The target is a B30.2/SPRY domain-containing protein from Paramecium, possibly just one domain of it. The site consists mainly of strands near the end of the chain, with neighbouring loops and a helical patch.

Target sequence: MCDQMVPKNGVIKFAVQIIQISDIMIGIGFRDIVQSKGYQGCYSIGGGTYNIYHNGLCYNHDQQDKNGKQLAFTFSTNDIIIVEVDIEKKYVKWTKQSTNESFTLTIDTSKDLYPCVHLYGPSKVQILKQQFK

Starting minibinder, 68 residues: MNKEEFEEIKKILAKYDFSLTKDIKLTLLGPIPESIETDMDPETGDLTIKITDENGSITLKFNYKDLN

This is the structural model for those sequences.
């Protein structure tokens, strides 16, 4: 039986509490791709991110039919967005805590993924590490 | 901002891997500590970032209008 280094727990969680909303994208990204795009590729296939936008649009790295589509959910001031990433099951899931609305995308796990939050304009947010389970 | 303060900010940015672009967009791209709090004020151009980890809290303040 081969021992391998596998991500412990396999699930990553963080929360974004919106104290004052602005243009915000919440998700995950491939560090090297996001940096190579000058942090400007978050709307594009191949841009290295999986995001939701406050108006309910979603964007992703590799699924053209779901990019720029009104598939997620709206969120605003006082909302808390829970982000759950499961590397083994290959998904990212956003949940709006107040309503339990959720949206899930399949993700490419062939490269390391990191929390990725874009804030544009006047805003106050709190980003919190969450424990697995 | 003096040179010493700038170098300290660079160390913190490298640890938590976030970026401020010319389009007044703050990007966090990396591991999340216990918490990060941000406050972007468009009237003054002030950006406050408070980072809390197991060792305590660090507050960064700079004016993004001065970065251009």
């Amino acid at each position: 039986m081969c021992d391998q280094m596998v991500p412990k727990n396999g699930v990553i969680k963080f929360a974004v509490q919106i104290i004052q909303i602005s243009d915000i994208m919440i998700g995950i990204g491939f560090r090297d791709i996001v940096q190579s795009k000058g942090y400007q590729g978050c709307y594009s296939i191949g841009g290295g991110t999986y995001n939701i936008y406050h108006n309910g649009l979603c964007y992703n790295h590799d699924q053209q039919d779901k990019n720029g589509k009104q598939l997620a959910f709206t969120f605003s001031t006082n909302d808390i967005i829970i982000v759950e990433v499961d590397i083994e099951k290959k998904y990212v899931k956003w949940t709006k805590q107040s309503t339990n609305e959720s949206f899930t995308l399949t993700i490419d796990t062939s490269k390391d993924l990191y929390p990725c939050v874009h804030l544009y304009g006047p805003s106050k947010v709190q980003i919190l590490k969450q424990q697995f389970k | 901002m003096n040179k010493e303060e700038f170098e300290e900010i660079k160390k913190i940015l490298a640890k938590y891997d976030f970026s401020l672009t010319k389009d007044i967009k703050l990007t966090l791209l990396g591991p999340i500590p216990e918490s990060i709090e941000t406050d972007m004020d468009p009237e003054t151009g002030d950006l406050t970032i408070k980072i809390t980890d197991e060792n305590g809290s660090i507050t960064l303040k700079f004016n993004y209008k001065d970065l251009n």

Two binder strands pair with the target's backbone along the stretch from target Pro115 to Lys129. All structures and changes in binding here come from computation, not measurement. Each trial makes one or more swaps in the baseline, the best binder so far.

In the first trial, aspartate 39 to leucine replaces a binder residue that lies against target Lys124 and forms a salt bridge with it. Is predicted binding increased, decreased or unchanged? Decreased. The variant cannot be placed on the target with confidence. A likely cause is that leucine has no charge to pair with the lysine.

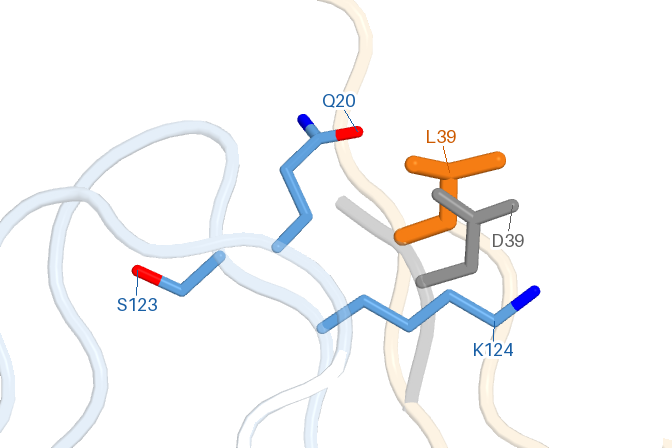
Aspartate 39 to leucine, with the old side chain gray, the new one orange, and target Gln20, Ser123 and Lys124 blue. The close-ups each come from a single predicted structure, whose polar contacts are dashed; a bond that most other predictions lack is treated as absent in the text.

Aspartate 23 to glutamate lengthens a binder loop residue that only grazes target Gln40. Would one expect this variant to bind less well than the baseline? Yes, weaker binding is expected. No reliable bound arrangement emerges. The charge is the same, and so faint a contact does not explain the loss.

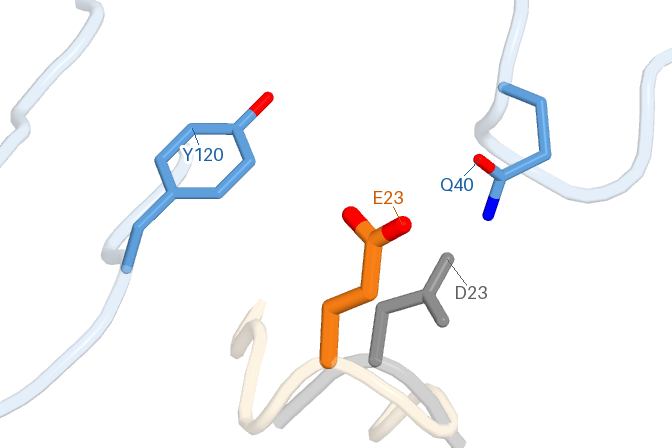
Aspartate 23 to glutamate, with target Gln40 and Tyr120.

Asparagine 63 to glutamine alters a position on the binder's fifth strand with no consistent target contact. How does it stack up against the baseline? Ahead in predicted binding, and the swap is kept. Gln63 also makes no lasting contact. Elsewhere, binder Met40 now meets target Pro122, and binder Thr27 loses its hydrogen bond to target His118. Any benefit is presumably indirect.

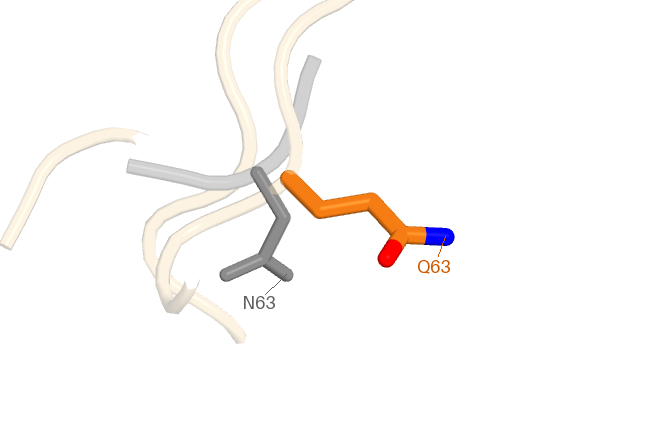
Asparagine 63 to glutamine, with no target residue near enough to draw.

Binder Lys25, on the second strand, rests against target Tyr120 and shares a backbone hydrogen bond with target Leu119. Does lysine 25 to arginine raise predicted binding, lower it or leave it unchanged? It lowers it. Arg25 only brushes those residues, suggesting that its broader charged tip fits poorly here.

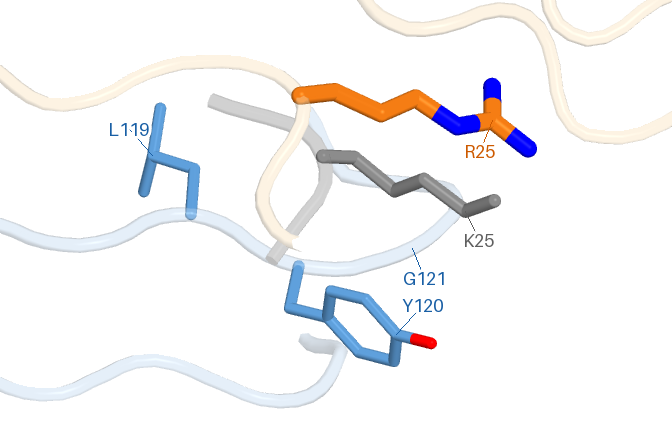
Lysine 25 to arginine, with target Leu119, Tyr120 and Gly121.

Isoleucine 32 to phenylalanine comes with glutamate 34 to threonine. Ile32, in the loop between the binder's pairing strands, nestles among target Phe14, Pro115, Ile127 and Lys129, while binder Glu34 bonds backbone to backbone with that lysine. Should one anticipate weaker binding than the baseline's? Yes, far weaker binding is predicted. The binder's placement becomes uncertain. A rigid ring may not fit where isoleucine does, though either swap could be responsible.

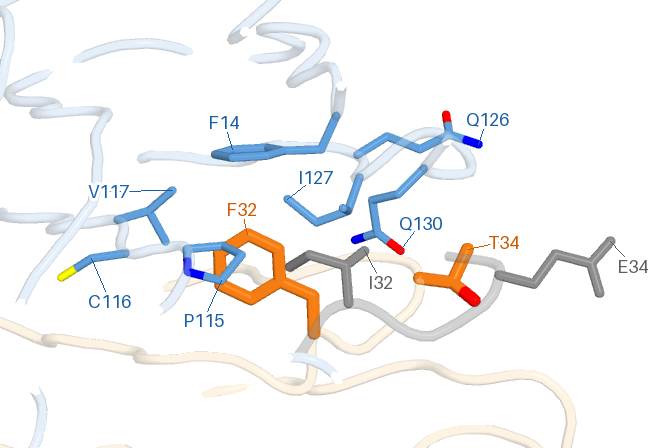
Isoleucine 32 to phenylalanine and glutamate 34 to threonine, with target residues including Phe14, Pro115 and Ile127.

The next trial combines lysine 15 to leucine, tyrosine 16 to phenylalanine and serine 19 to alanine. The first two sit in the binder's helix and skim target Arg31, and the serine, on the first strand, touches target Tyr39. How does the variant compare with the baseline? Far behind in predicted binding. No dependable complex is modelled. Each swap removes a polar group, but their effects cannot be separated.

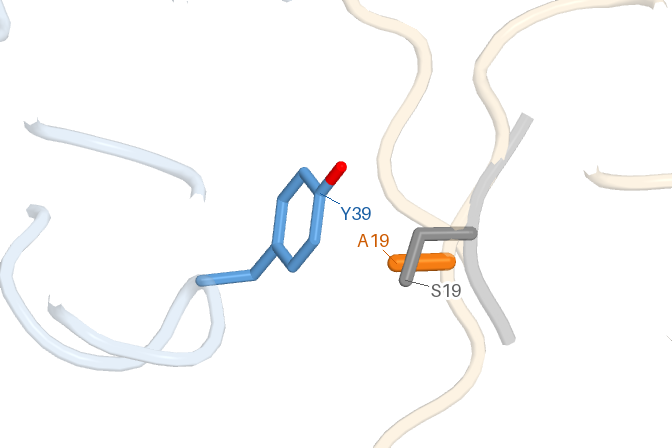
Serine 19 to alanine, with target Tyr39.

Leucine 28 to phenylalanine, proline 31 to glutamate and threonine 38 to isoleucine arrive together. Binder Leu28 pairs its backbone with target Val117, and binder Pro31 leans on target Tyr114. Binder Thr38 touches target Leu119 and Val125, pairing with the latter's backbone. Is predicted binding higher, lower or the same? Much higher, and all three swaps join the baseline.

The new residues keep those contacts. Binder Leu29 also reaches target Gly29, while binder Asp17 loses a hydrogen bond to target Gln35. More hydrophobic bulk along the paired strands may help, but no single swap can be credited.

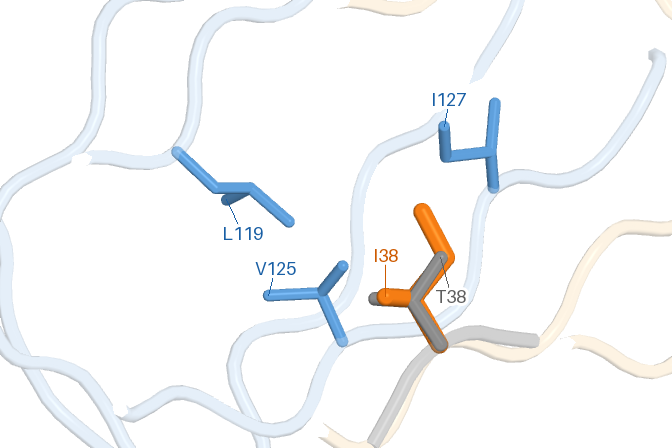
Threonine 38 to isoleucine, with target Leu119, Val125 and Ile127.

Lysine 25 to glutamate is coupled with methionine 40 to histidine. Binder Lys25 currently touches target Tyr120 and hydrogen-bonds to the backbone of target Tyr39. Binder Met40 lies against target Leu119, Gly121 and Pro122 and pairs with the backbone of target Ser123. Would one anticipate a loss of binding? No, better binding is predicted, and both swaps are carried forward.

Glu25 stays against target Tyr120 and hydrogen-bonds to target Gln40, while His40 keeps only the backbone bond. Binder Asp39 regains its salt bridge to target Lys124, and binder Pro42 meets target Gly121. The new polar links may outweigh the lost packing.

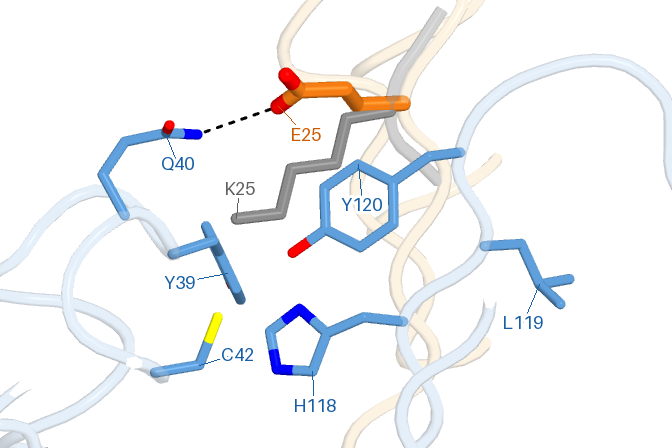
Lysine 25 to glutamate, with target residues including Tyr39, Gln40 and Tyr120.

Glycine 30 to aspartate adds a side chain where the binder's loop makes a backbone hydrogen bond with target Pro115. Where does this variant stand against the baseline? Far behind in predicted binding. It has no trustworthy docked position. The turn may need glycine's small size or its unusual backbone angles.

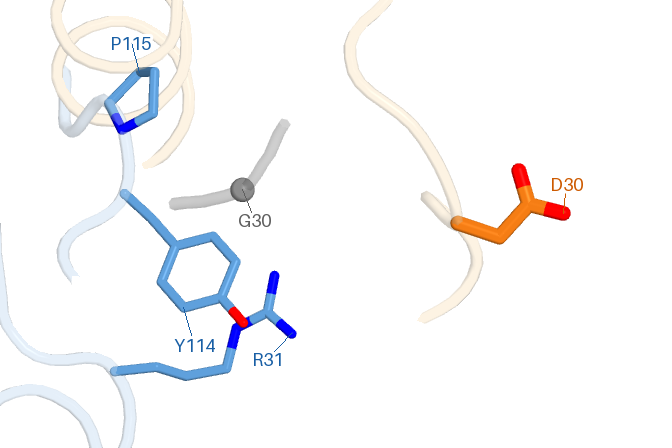
Glycine 30 to aspartate, laid onto the earlier design's pose, with target Arg31, Tyr114 and Pro115.

Isoleucine 32 to tyrosine changes only the binder residue seated among target Phe14, Pro115, Ile127 and Lys129. Does predicted binding rise, fall or hold? It falls sharply. The bound arrangement is left unresolved. Together with the phenylalanine trial, this suggests that the largely hydrophobic patch suits a branched aliphatic side chain better than an aromatic ring.

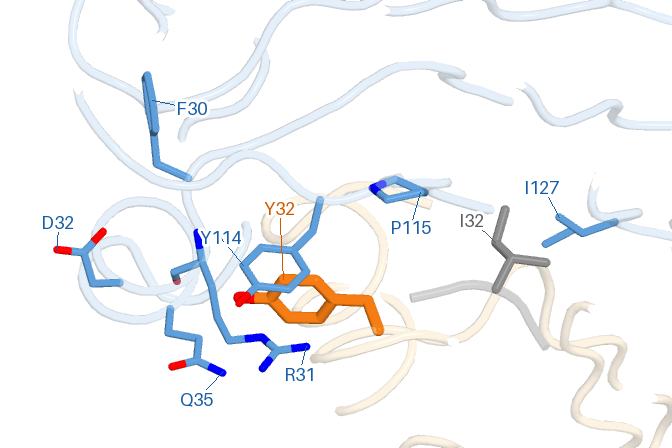
Isoleucine 32 to tyrosine, laid onto the earlier design's pose, with target residues including Tyr114, Pro115 and Ile127.

Glutamate 25 to methionine replaces the binder residue that bonds to target Gln40 and touches target Tyr120. Would one expect it to bind less well? Yes, much weaker binding is expected. Met25 lies against target Tyr39, His118 and Tyr120, but the hydrogen bond is gone, and binder Pro42 leaves target Gly121. Extra packing apparently cannot replace the polar link.

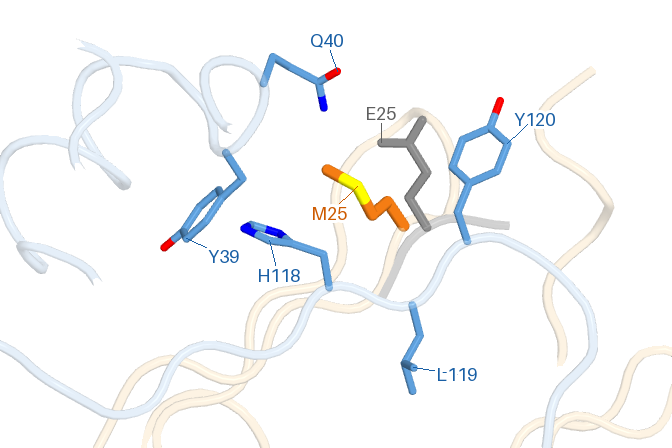
Glutamate 25 to methionine, with target Tyr39, Gln40, His118, Leu119 and Tyr120.

Histidine 40 to glutamine sits where the binder's third strand pairs with the backbone of target Ser123. How does it measure up to the baseline? Far behind in modelled binding. No convincing placement is found. Glutamine could make the same backbone bond, so the contacts leave this result unexplained.

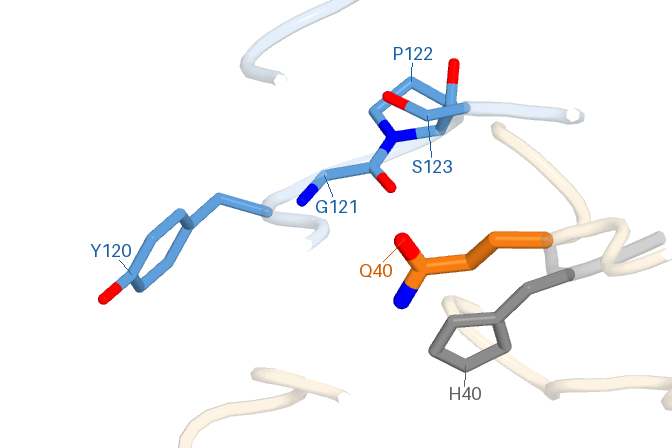
Histidine 40 to glutamine, with target Tyr120, Gly121, Pro122 and Ser123.

Isoleucine 24 to glycine removes a side chain from the binder's second strand, where the backbone hydrogen-bonds to target Gly121. Is predicted binding increased, decreased or unchanged? Increased, so Gly24 enters the baseline. It lacks that bond and only grazes target Leu119. The contacts do not account for the gain, though added flexibility might let the strand settle.

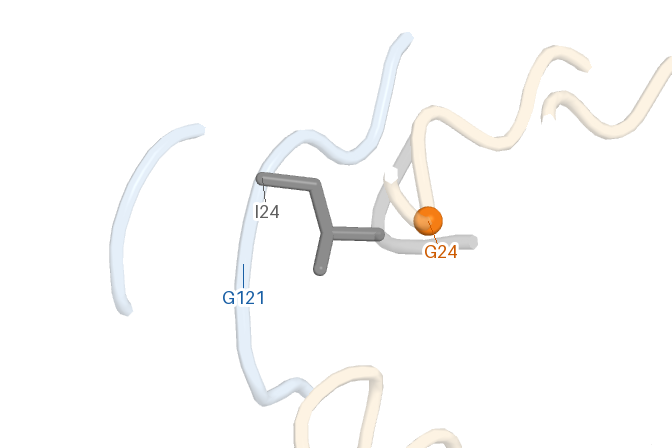
Isoleucine 24 to glycine, with target Gly121.

Glycine 30 to tyrosine, isoleucine 36 to valine and histidine 40 to valine affect binder residues whose backbones bond to target Pro115, Ile127 and Ser123, respectively. Is weaker binding to be anticipated? Yes, a large drop is predicted. The complex cannot be modelled reliably. This agrees with the single swaps at binder positions 30 and 40, and leaves the effect of Val36 unknown.

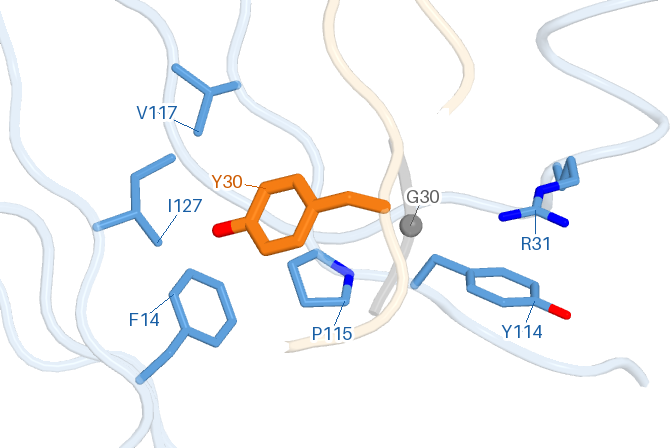
Glycine 30 to tyrosine, with target residues including Arg31, Tyr114 and Pro115.

Binder Leu29 fits among target Gly29, Arg31, Val34, Tyr39, Tyr114 and Cys116. How does leucine 29 to isoleucine stack up against the baseline? Roughly level in predicted binding, so the baseline stays. Ile29 loses the tyrosines but holds the rest, and binder Asp39 loses its salt bridge to target Lys124. Similar size and hydrophobicity seem to be enough.

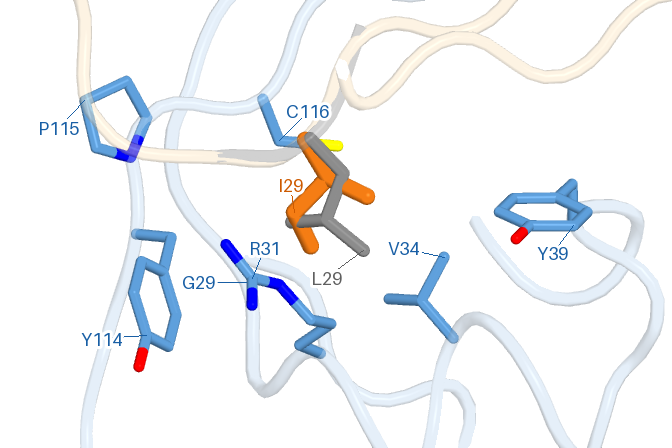
Leucine 29 to isoleucine, with target residues including Val34, Tyr39, Tyr114 and Cys116.

Leucine 29 to isoleucine returns with proline 33 to glutamate and isoleucine 38 to glutamine. Binder Leu29 sits as before, Pro33 skims target Lys129, and binder Ile38 touches target Leu119 and Val125. Does predicted binding go up, go down or stay put? It stays about the same, and the swaps are not kept.

Ile29 again loses the tyrosines, and Glu33 remains peripheral. Gln38 preserves the packing and backbone pairing, and also touches and hydrogen-bonds to target Ser123, so this position appears to tolerate a polar side chain.

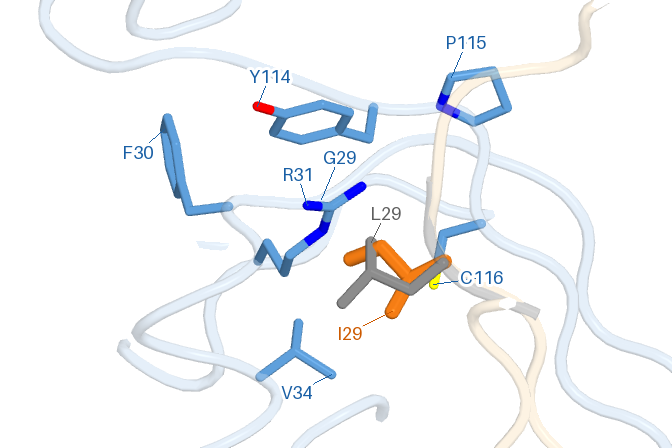
Leucine 29 to isoleucine, with target residues including Gly29, Arg31, Val34 and Cys116.

Leucine 26 to lysine changes a binder residue that both rests on target Leu119 and pairs with its backbone. Would one anticipate poorer binding? Yes, far poorer binding is predicted. The binder sits differently, with Lys26 against target Tyr39 and near the like charge of target Arg31. A charge probably does not suit the original hydrophobic contact.

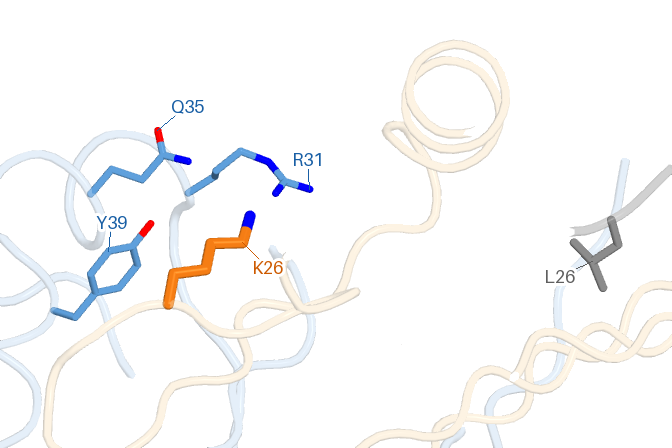
Leucine 26 to lysine, with the old binder laid onto the new pose, beside target Arg31, Gln35 and Tyr39.

Leucine 26 to methionine accompanies glutamate 37 to serine. The old binder side chains contact target Leu119 and Gln126, respectively. How does the pair fare against the baseline? Behind it in predicted binding. Met26 retains the backbone bond without the packing, and Ser37 scarcely reaches target Val125 and Gln126. Either loosened contact could explain the decline.

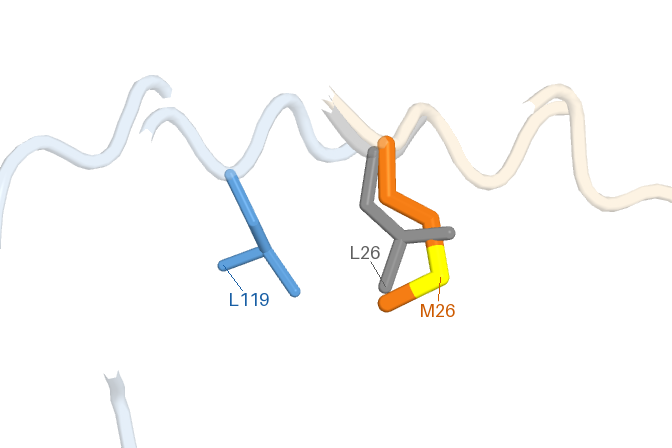
Leucine 26 to methionine, with target Leu119.

Phenylalanine 28 to isoleucine, glycine 30 to histidine and isoleucine 36 to threonine involve binder residues paired with the backbone at target Val117, Pro115 and Ile127. Is predicted binding stronger, weaker or unchanged? Much weaker. Those bonds survive, and Ile28 adds packing against target Val117 and Leu119, but binder Leu29 loses touch with target Gly29. Replacing the binder's glycine is again a suspect, though this trial does not isolate it.

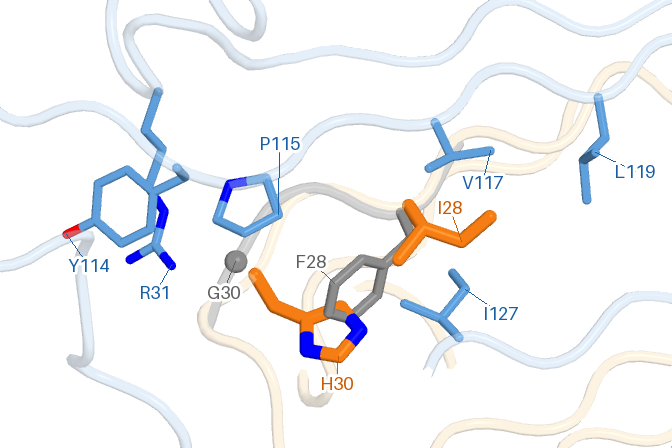
Phenylalanine 28 to isoleucine and glycine 30 to histidine, with target residues including Pro115, Val117 and Leu119.

The best design overall carries Gly24, Glu25, Phe28, Glu31, Ile38, His40 and Gln63. It is predicted to bind far better than the start, with a confidently modelled interface.

Final sequence: MNKEEFEEIKKILAKYDFSLTKDGELTFLGEIPESIEIDHDPETGDLTIKITDENGSITLKFQYKDLN

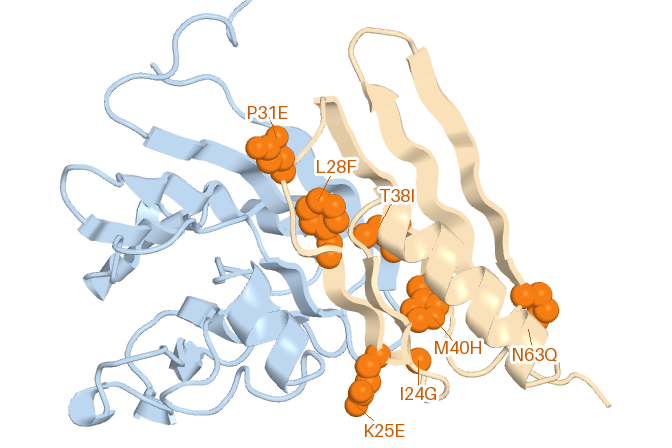
The whole final complex, with the target pale blue, the binder pale orange and side chains that differ from the start as orange spheres.

The predictions favor a binder that pairs its backbone with the target along both strands: binder positions 26, 28 and 30 with target Leu119, Val117 and Pro115, and binder positions 34, 36, 38 and 40 with target Lys129, Ile127, Val125 and Ser123. For packing, they favor aliphatic binder side chains, with leucine at 26, leucine or isoleucine at 29, and isoleucine at 32. The preferred polar links join binder Glu25 to target Gln40 and binder Asp39 to target Lys124.

They also favor glycine at binder positions 24 and 30, histidine at 40 and glutamine at 63, with Phe28, Glu31 and Ile38 supported as a group. They argue against a side chain at 30, an aromatic ring at 32, lysine at 26, methionine or arginine at 25, and leucine at 39.